# Mutating a minibinder against a BadM/Rrf2 family regulator

The target is a bacterial transcriptional regulator of the BadM/Rrf2 family.

Target sequence: MFISTRGRYALRVMIDLAETSNGEYVPMKTIAERQDISLKYLERILPILKKNGLVEGIQGKGGGYRLCRAPEKYPVGEILRLTEGDLAPVACLECGAAPCDRRNECRTIGMWEKLDSLINDYFDGVTIADLMKK

Starting binder: SREEIIDFLEDKMDDIADKADEAEAEYGRFSPEYRAARRAFDFFDDAWRFFRRGGKNLAEFLRQ

All structures and binding outcomes here are computed predictions, untested by experiment.

## 1. Arg52Met

Arg52, on the binder's second helix, forms a salt bridge with target Asp36. What happens when uncharged methionine takes its place?

Predicted affinity is essentially unchanged, and the starting design remains the incumbent, the best so far. Met52 finds no lasting partner, while binder Arg38 trades target Phe2 for Met1. The bridge may be dispensable because binder Arg49 and Arg53 also pair with Asp36.

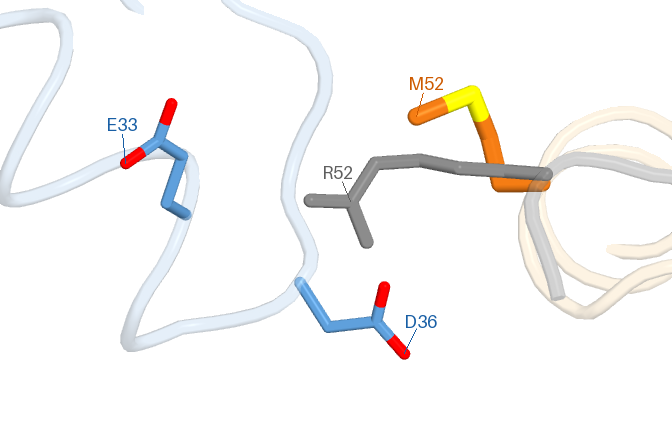
Arg52Met near target Glu33 and Asp36, with the old side chain gray, the new one orange and target residues blue. The close-ups each come from a single predicted structure, whose polar contacts are dashed; the text counts only contacts that most of the models share.

## 2. Arg29Leu

In the binder's loop, Arg29 forms salt bridges with target Asp86 and Glu94 and hydrogen-bonds to the Asp86 backbone. Can leucine stand in?

The variant underperforms in silico. It cannot be placed reliably on the target, plausibly because leucine offers this acidic patch neither charge nor side-chain hydrogen bonds.

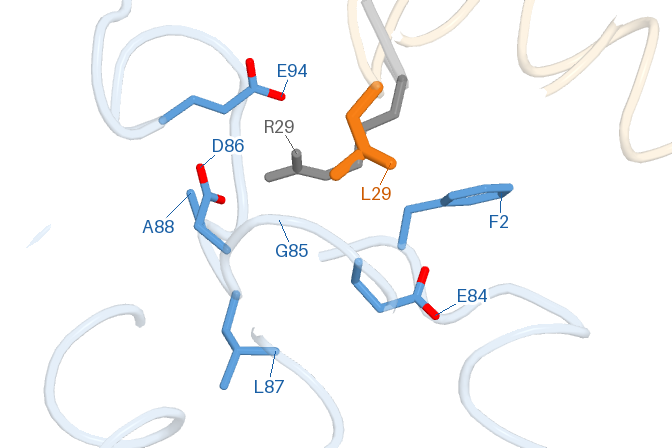
Arg29Leu with target residues including Phe2, Asp86 and Glu94.

## 3. Arg38Glu

Arg38, on the binder's second helix, rests against target Phe2 and Ser4. What does reversing its charge do?

Predicted affinity decreases. Glu38 pairs with target Arg6 and the binder shifts. Some new contacts form, but binder Asp11 loses its salt bridge to target Lys40, and Asp14 and Asp18 lose theirs to target Arg44. The new pairing probably costs more than it brings.

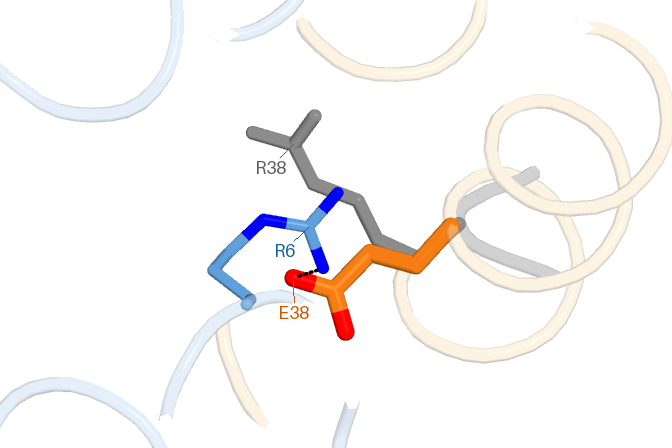
Arg38Glu and target Arg6, with the old binder superimposed on the new pose.

## 4. Asp14Glu/Ala17His

On the binder's first helix, Asp14 touches target Lys40 and pairs with target Arg44, which also lies against binder Ala17. How do two larger side chains fare here?

Predicted affinity decreases sharply, and no dependable pose emerges. Crowding around Arg44 is a possible cause, though the two mutations cannot be judged separately.

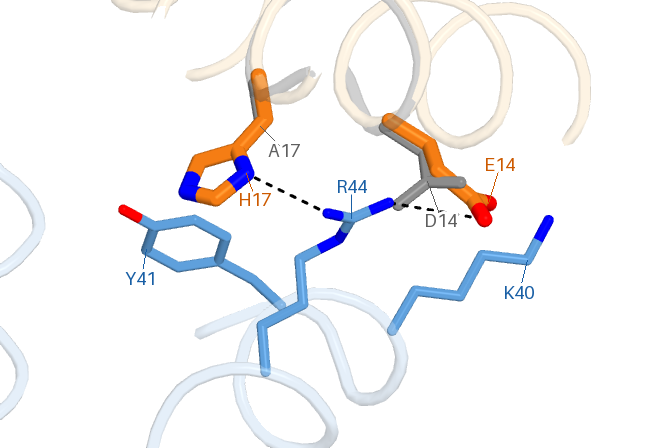
Asp14Glu/Ala17His with target Lys40, Tyr41 and Arg44.

## 5. Arg53Lys

Binder Arg53, on the second helix, forms a salt bridge with target Asp36. Does it matter which basic residue supplies the charge?

The variant is level with the incumbent and is not adopted. Lys53 keeps the bridge, although binder Phe41 loses touch with target Thr5. Either positive side chain seems to serve.

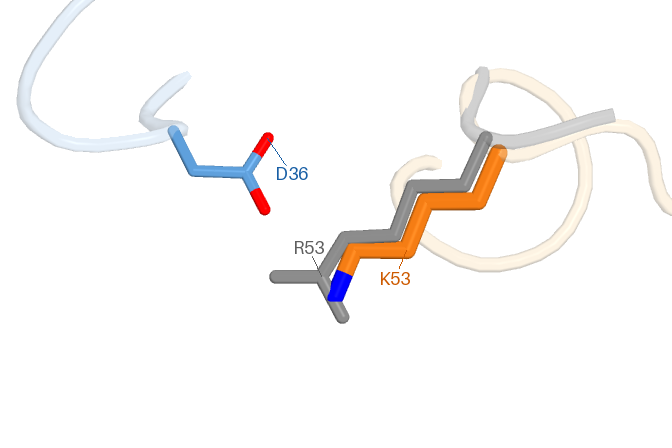
Arg53Lys beside target Asp36.

## 6. Arg38Asn

The incumbent's Arg38 still lies against target Phe2 and Ser4. What follows from a short, neutral asparagine?

This variant underperforms in silico. Asn38 touches target Arg6 and hydrogen-bonds to target Arg44 as the binder moves. Binder Asp11 loses its bridge to target Lys40, and binder Asp14 swaps Arg44 for Lys40, ending up near the like charge of target Glu43. In this background, the shift probably does the damage.

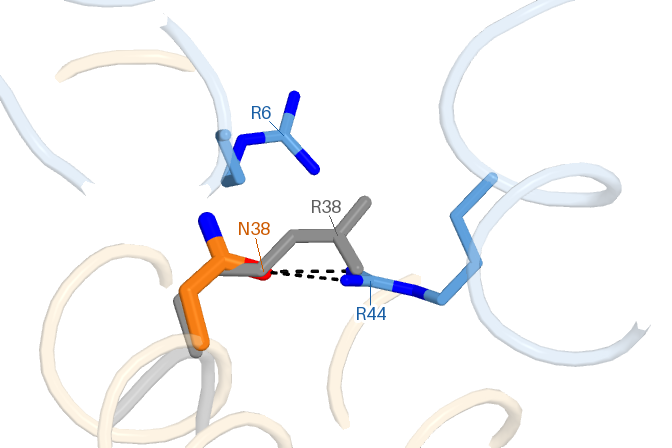
Arg38Asn with target Arg6 and Arg44, the old binder overlaid on the new pose.

## 7. Asp42Ser

Asp42, in the binder's second helix, hydrogen-bonds to target Thr5. What is the effect of a smaller serine?

Predicted affinity holds steady, and the incumbent stays. Ser42 only grazes Thr5, which suggests that the hydrogen bond contributes little.

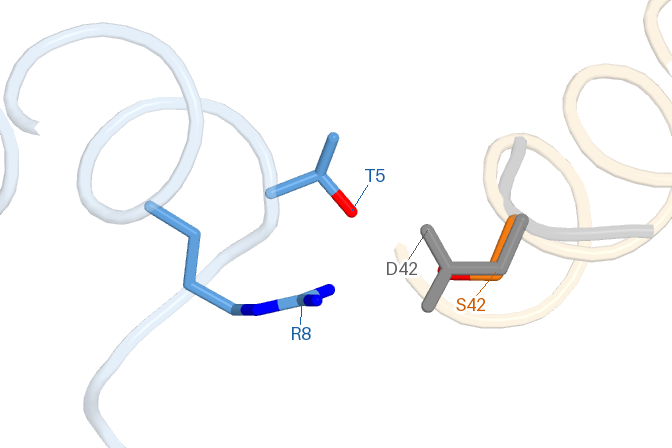
Asp42Ser with target Thr5 and Arg8.

## 8. Glu24Asp

Binder Glu24, on the first helix, makes a salt bridge with target Arg6. What if the same charge sits on a shorter side chain?

The result is a decrease in predicted affinity. Asp24 holds no stable contact, although binder Arg38 gains a hydrogen bond to the backbone of target Ile3. Aspartate apparently lacks the reach this position needs.

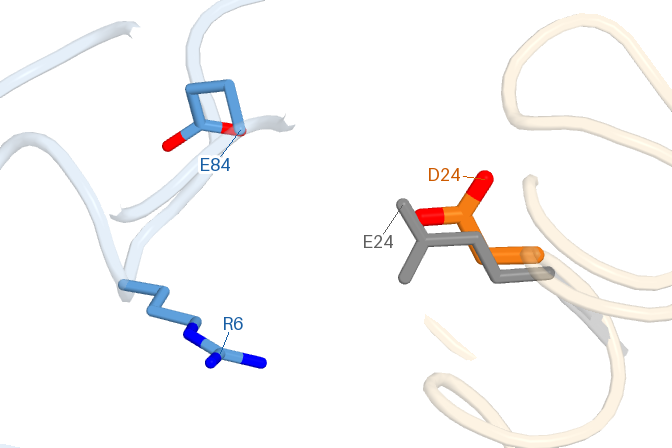
Glu24Asp with target Arg6 and Glu84.

## 9. Glu24Gln/Phe30His

Binder Glu24 pairs with target Arg6, while Phe30 in the binder's loop lies against target Pro89, Val90, Ala91 and Glu94. How do an amide and a polar ring compare?

The variant outperforms the incumbent in silico and replaces it. Gln24 hydrogen-bonds to the backbone of target Glu84. His30 retains the old ring's packing and adds hydrogen bonds to target Glu94 and the Ala88 backbone. Binder Arg29 gives up its Glu94 bridge and bonds to the backbone of target Phe2. Satisfying exposed polar groups probably helps, but neither mutation can be credited alone.

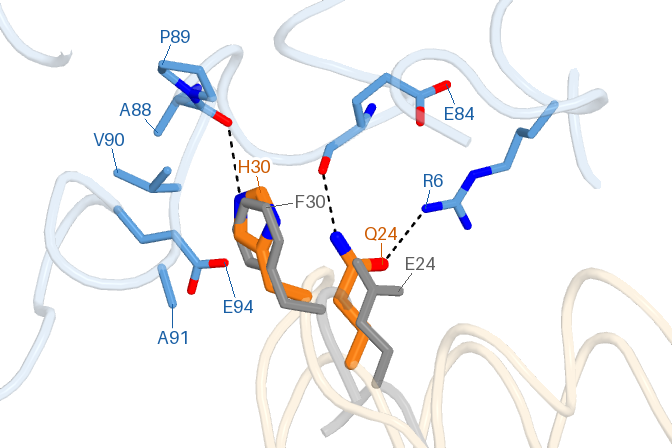
Glu24Gln/Phe30His with target Arg6, Glu84, Ala88 to Ala91 and Glu94.

## 10. Trp48Arg/Arg49Lys

On the binder's second helix, Trp48 covers target Asp36, Ile37 and Ser38. Its neighbor Arg49 pairs with Asp36 and hydrogen-bonds to that residue's backbone and to target Tyr9. Can arginine and lysine fill these roles?

The pair underperforms in silico by a wide margin, leaving the binder's placement uncertain. Removing a broad ring and a versatile hydrogen-bond donor together may undo an anchor.

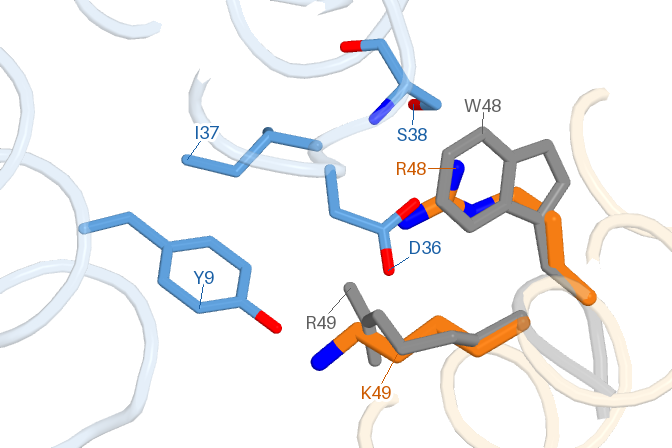
Trp48Arg/Arg49Lys laid onto the earlier design's pose, with target Tyr9, Asp36, Ile37 and Ser38.

## 11. Trp48Arg

What if binder Arg49 stays, and only Trp48, lying across target Asp36, Ile37 and Ser38, becomes arginine?

Predicted affinity again decreases steeply, with no trustworthy pose. This mutation is enough for a large loss, likely because arginine cannot reproduce the broad, rigid surface of tryptophan.

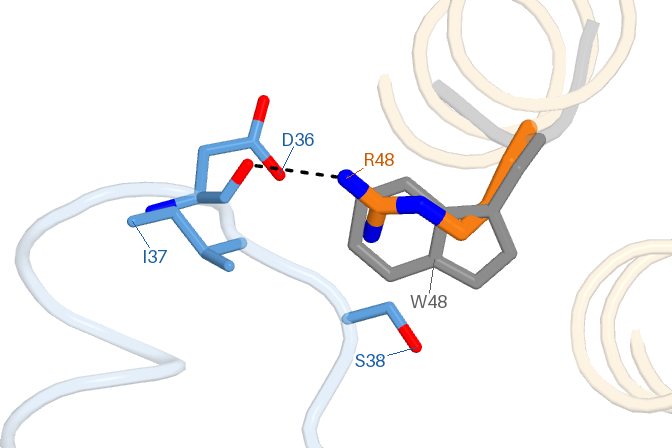
Trp48Arg with target Asp36, Ile37 and Ser38.

## 12. Arg35Phe

Arg35, on the binder's second helix, only brushes target Met1. Does an aromatic residue make a difference at so marginal a contact?

Predicted affinity increases, and Phe35 joins Gln24 and His30 in the incumbent. The ring also makes only glancing contact with Met1, so the contacts do not explain the gain.

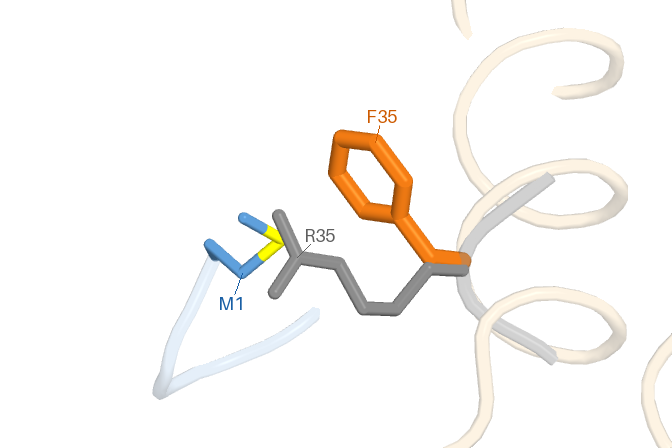
Arg35Phe beside target Met1.

## 13. Asp42Glu

Binder Asp42 still hydrogen-bonds to target Thr5. How does a longer acid do?

It underperforms in silico. Glu42 loses the hydrogen bond and merely skims target Thr5 and Arg8. Since serine gives up that bond without penalty, the extra length is the likelier problem.

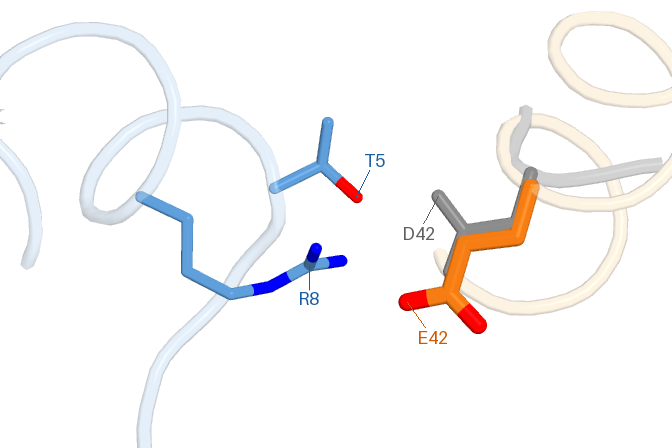
Asp42Glu with target Thr5 and Arg8.

## 14. Trp48Arg with Phe35 present

Binder Trp48 continues to cover target Asp36, Ile37 and Ser38. How does arginine fare in the present incumbent?

Predicted affinity decreases, though less severely than before. This time a pose emerges, with Arg48 touching Ile37 and Ser38, pairing with Asp36 and bonding to its backbone. Binder Arg49 loses its own bond to that backbone, and binder Asp14 and His30 lose packing against target Lys40 and Ala88, respectively. A new salt bridge seems a poor exchange for the ring.

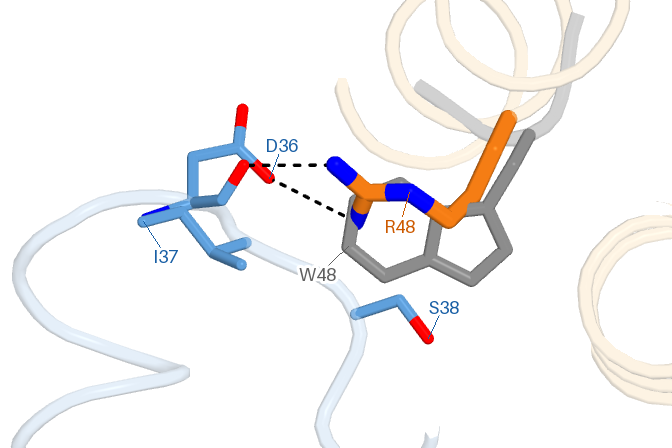
Trp48Arg beside target Asp36, Ile37 and Ser38.

## 15. Phe35Met

Binder Phe35 is just within reach of target Met1. What changes with a flexible methionine?

The two designs are comparable in silico, so Phe35 stays. Met35 touches Met1 just as lightly, suggesting that the position does not require an aromatic ring.

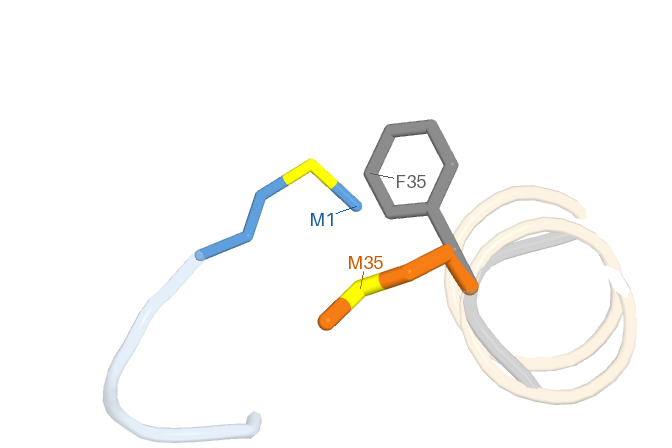
Phe35Met beside target Met1.

## 16. Arg38Asn with Gln24, His30 and Phe35 present

Binder Arg38 now rests against target Met1 and Ser4 and hydrogen-bonds to the Met1 backbone. What does asparagine do in this setting?

It outperforms arginine in silico and is carried forward. Asn38 simply lies against Met1, without the shift seen in variant 6. These contacts do not account for the gain, but the mutations adopted since then may steady the pose enough to change the effect of the same substitution.

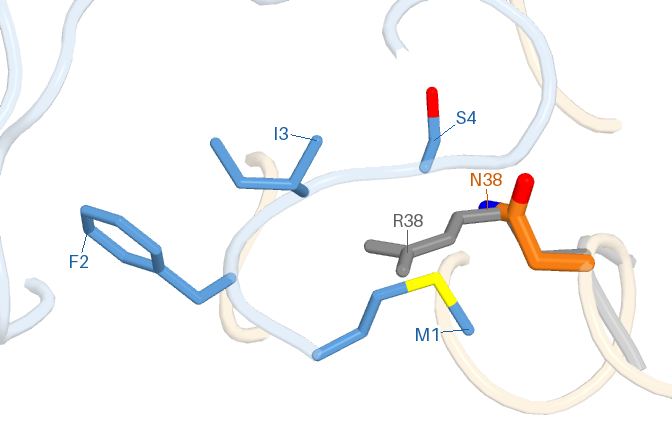
Arg38Asn with target Met1, Phe2, Ile3 and Ser4.

## 17. Asp14Glu/Arg49Met

Binder Asp14 touches target Lys40 and pairs with target Arg44. Binder Arg49 holds target Tyr9 and Asp36 through hydrogen bonds and a salt bridge. What comes of lengthening the first and making the second nonpolar?

The variant underperforms in silico. Glu14 keeps both partners, whereas Met49 scarcely reaches Tyr9 or Asp36. The lost polar contacts of Arg49 are the likelier cause, although neither mutation is tested alone.

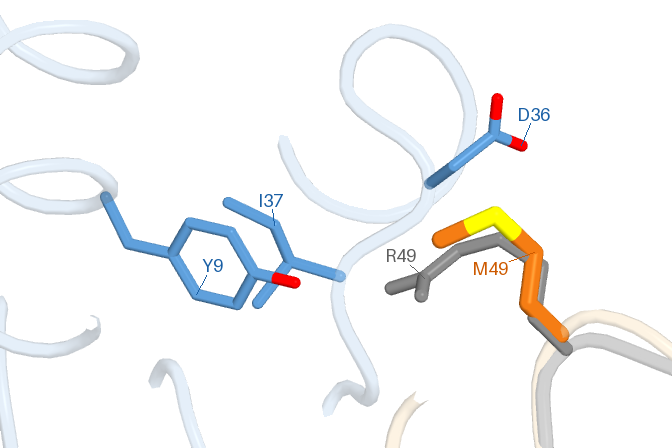
Arg49Met with target Tyr9, Asp36 and Ile37.

## The resulting design and what the target asks of a binder

The best design is variant 16, which carries Glu24Gln/Phe30His/Arg35Phe/Arg38Asn and far outperforms the starting binder in silico, with a confidently modelled interface.

Final binder: SREEIIDFLEDKMDDIADKADEAQAEYGRHSPEYFAANRAFDFFDDAWRFFRRGGKNLAEFLRQ

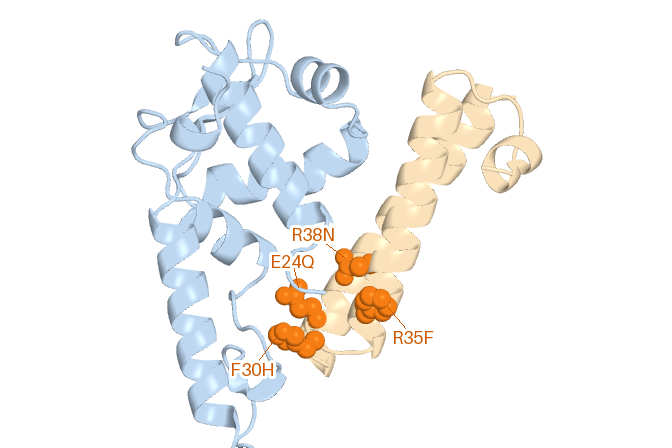
The whole final complex, with the target pale blue, the binder pale orange and side chains that differ from the start as orange spheres.

The predictions favor an acidic first helix, with binder Asp11, Asp14, Asp18 and Asp21 facing target Lys40, Arg44 and Arg6, and a small Ala17 among them. On the second helix, they favor Trp48 across target Asp36 to Ser38 and probably Arg49 linking target Asp36 and Tyr9, supported by binder Phe41 and Asp45. In and near the loop, they favor Arg29 against target Asp86, along with the Gln24 and His30 pair, which hydrogen-bonds to the target's backbone.

Binder position 35 does well in silico with a nonpolar residue and position 42 with a short one, while 52 and 53 tolerate the substitutions tried. Asn38 is favored only with the other adopted mutations present. The predictions argue against arginine at 48, leucine at 29, aspartate at 24, glutamate at 38 or 42, and enlarging 14 and 17 together. They also disfavor new contacts that come at the expense of the salt bridges to target Arg44.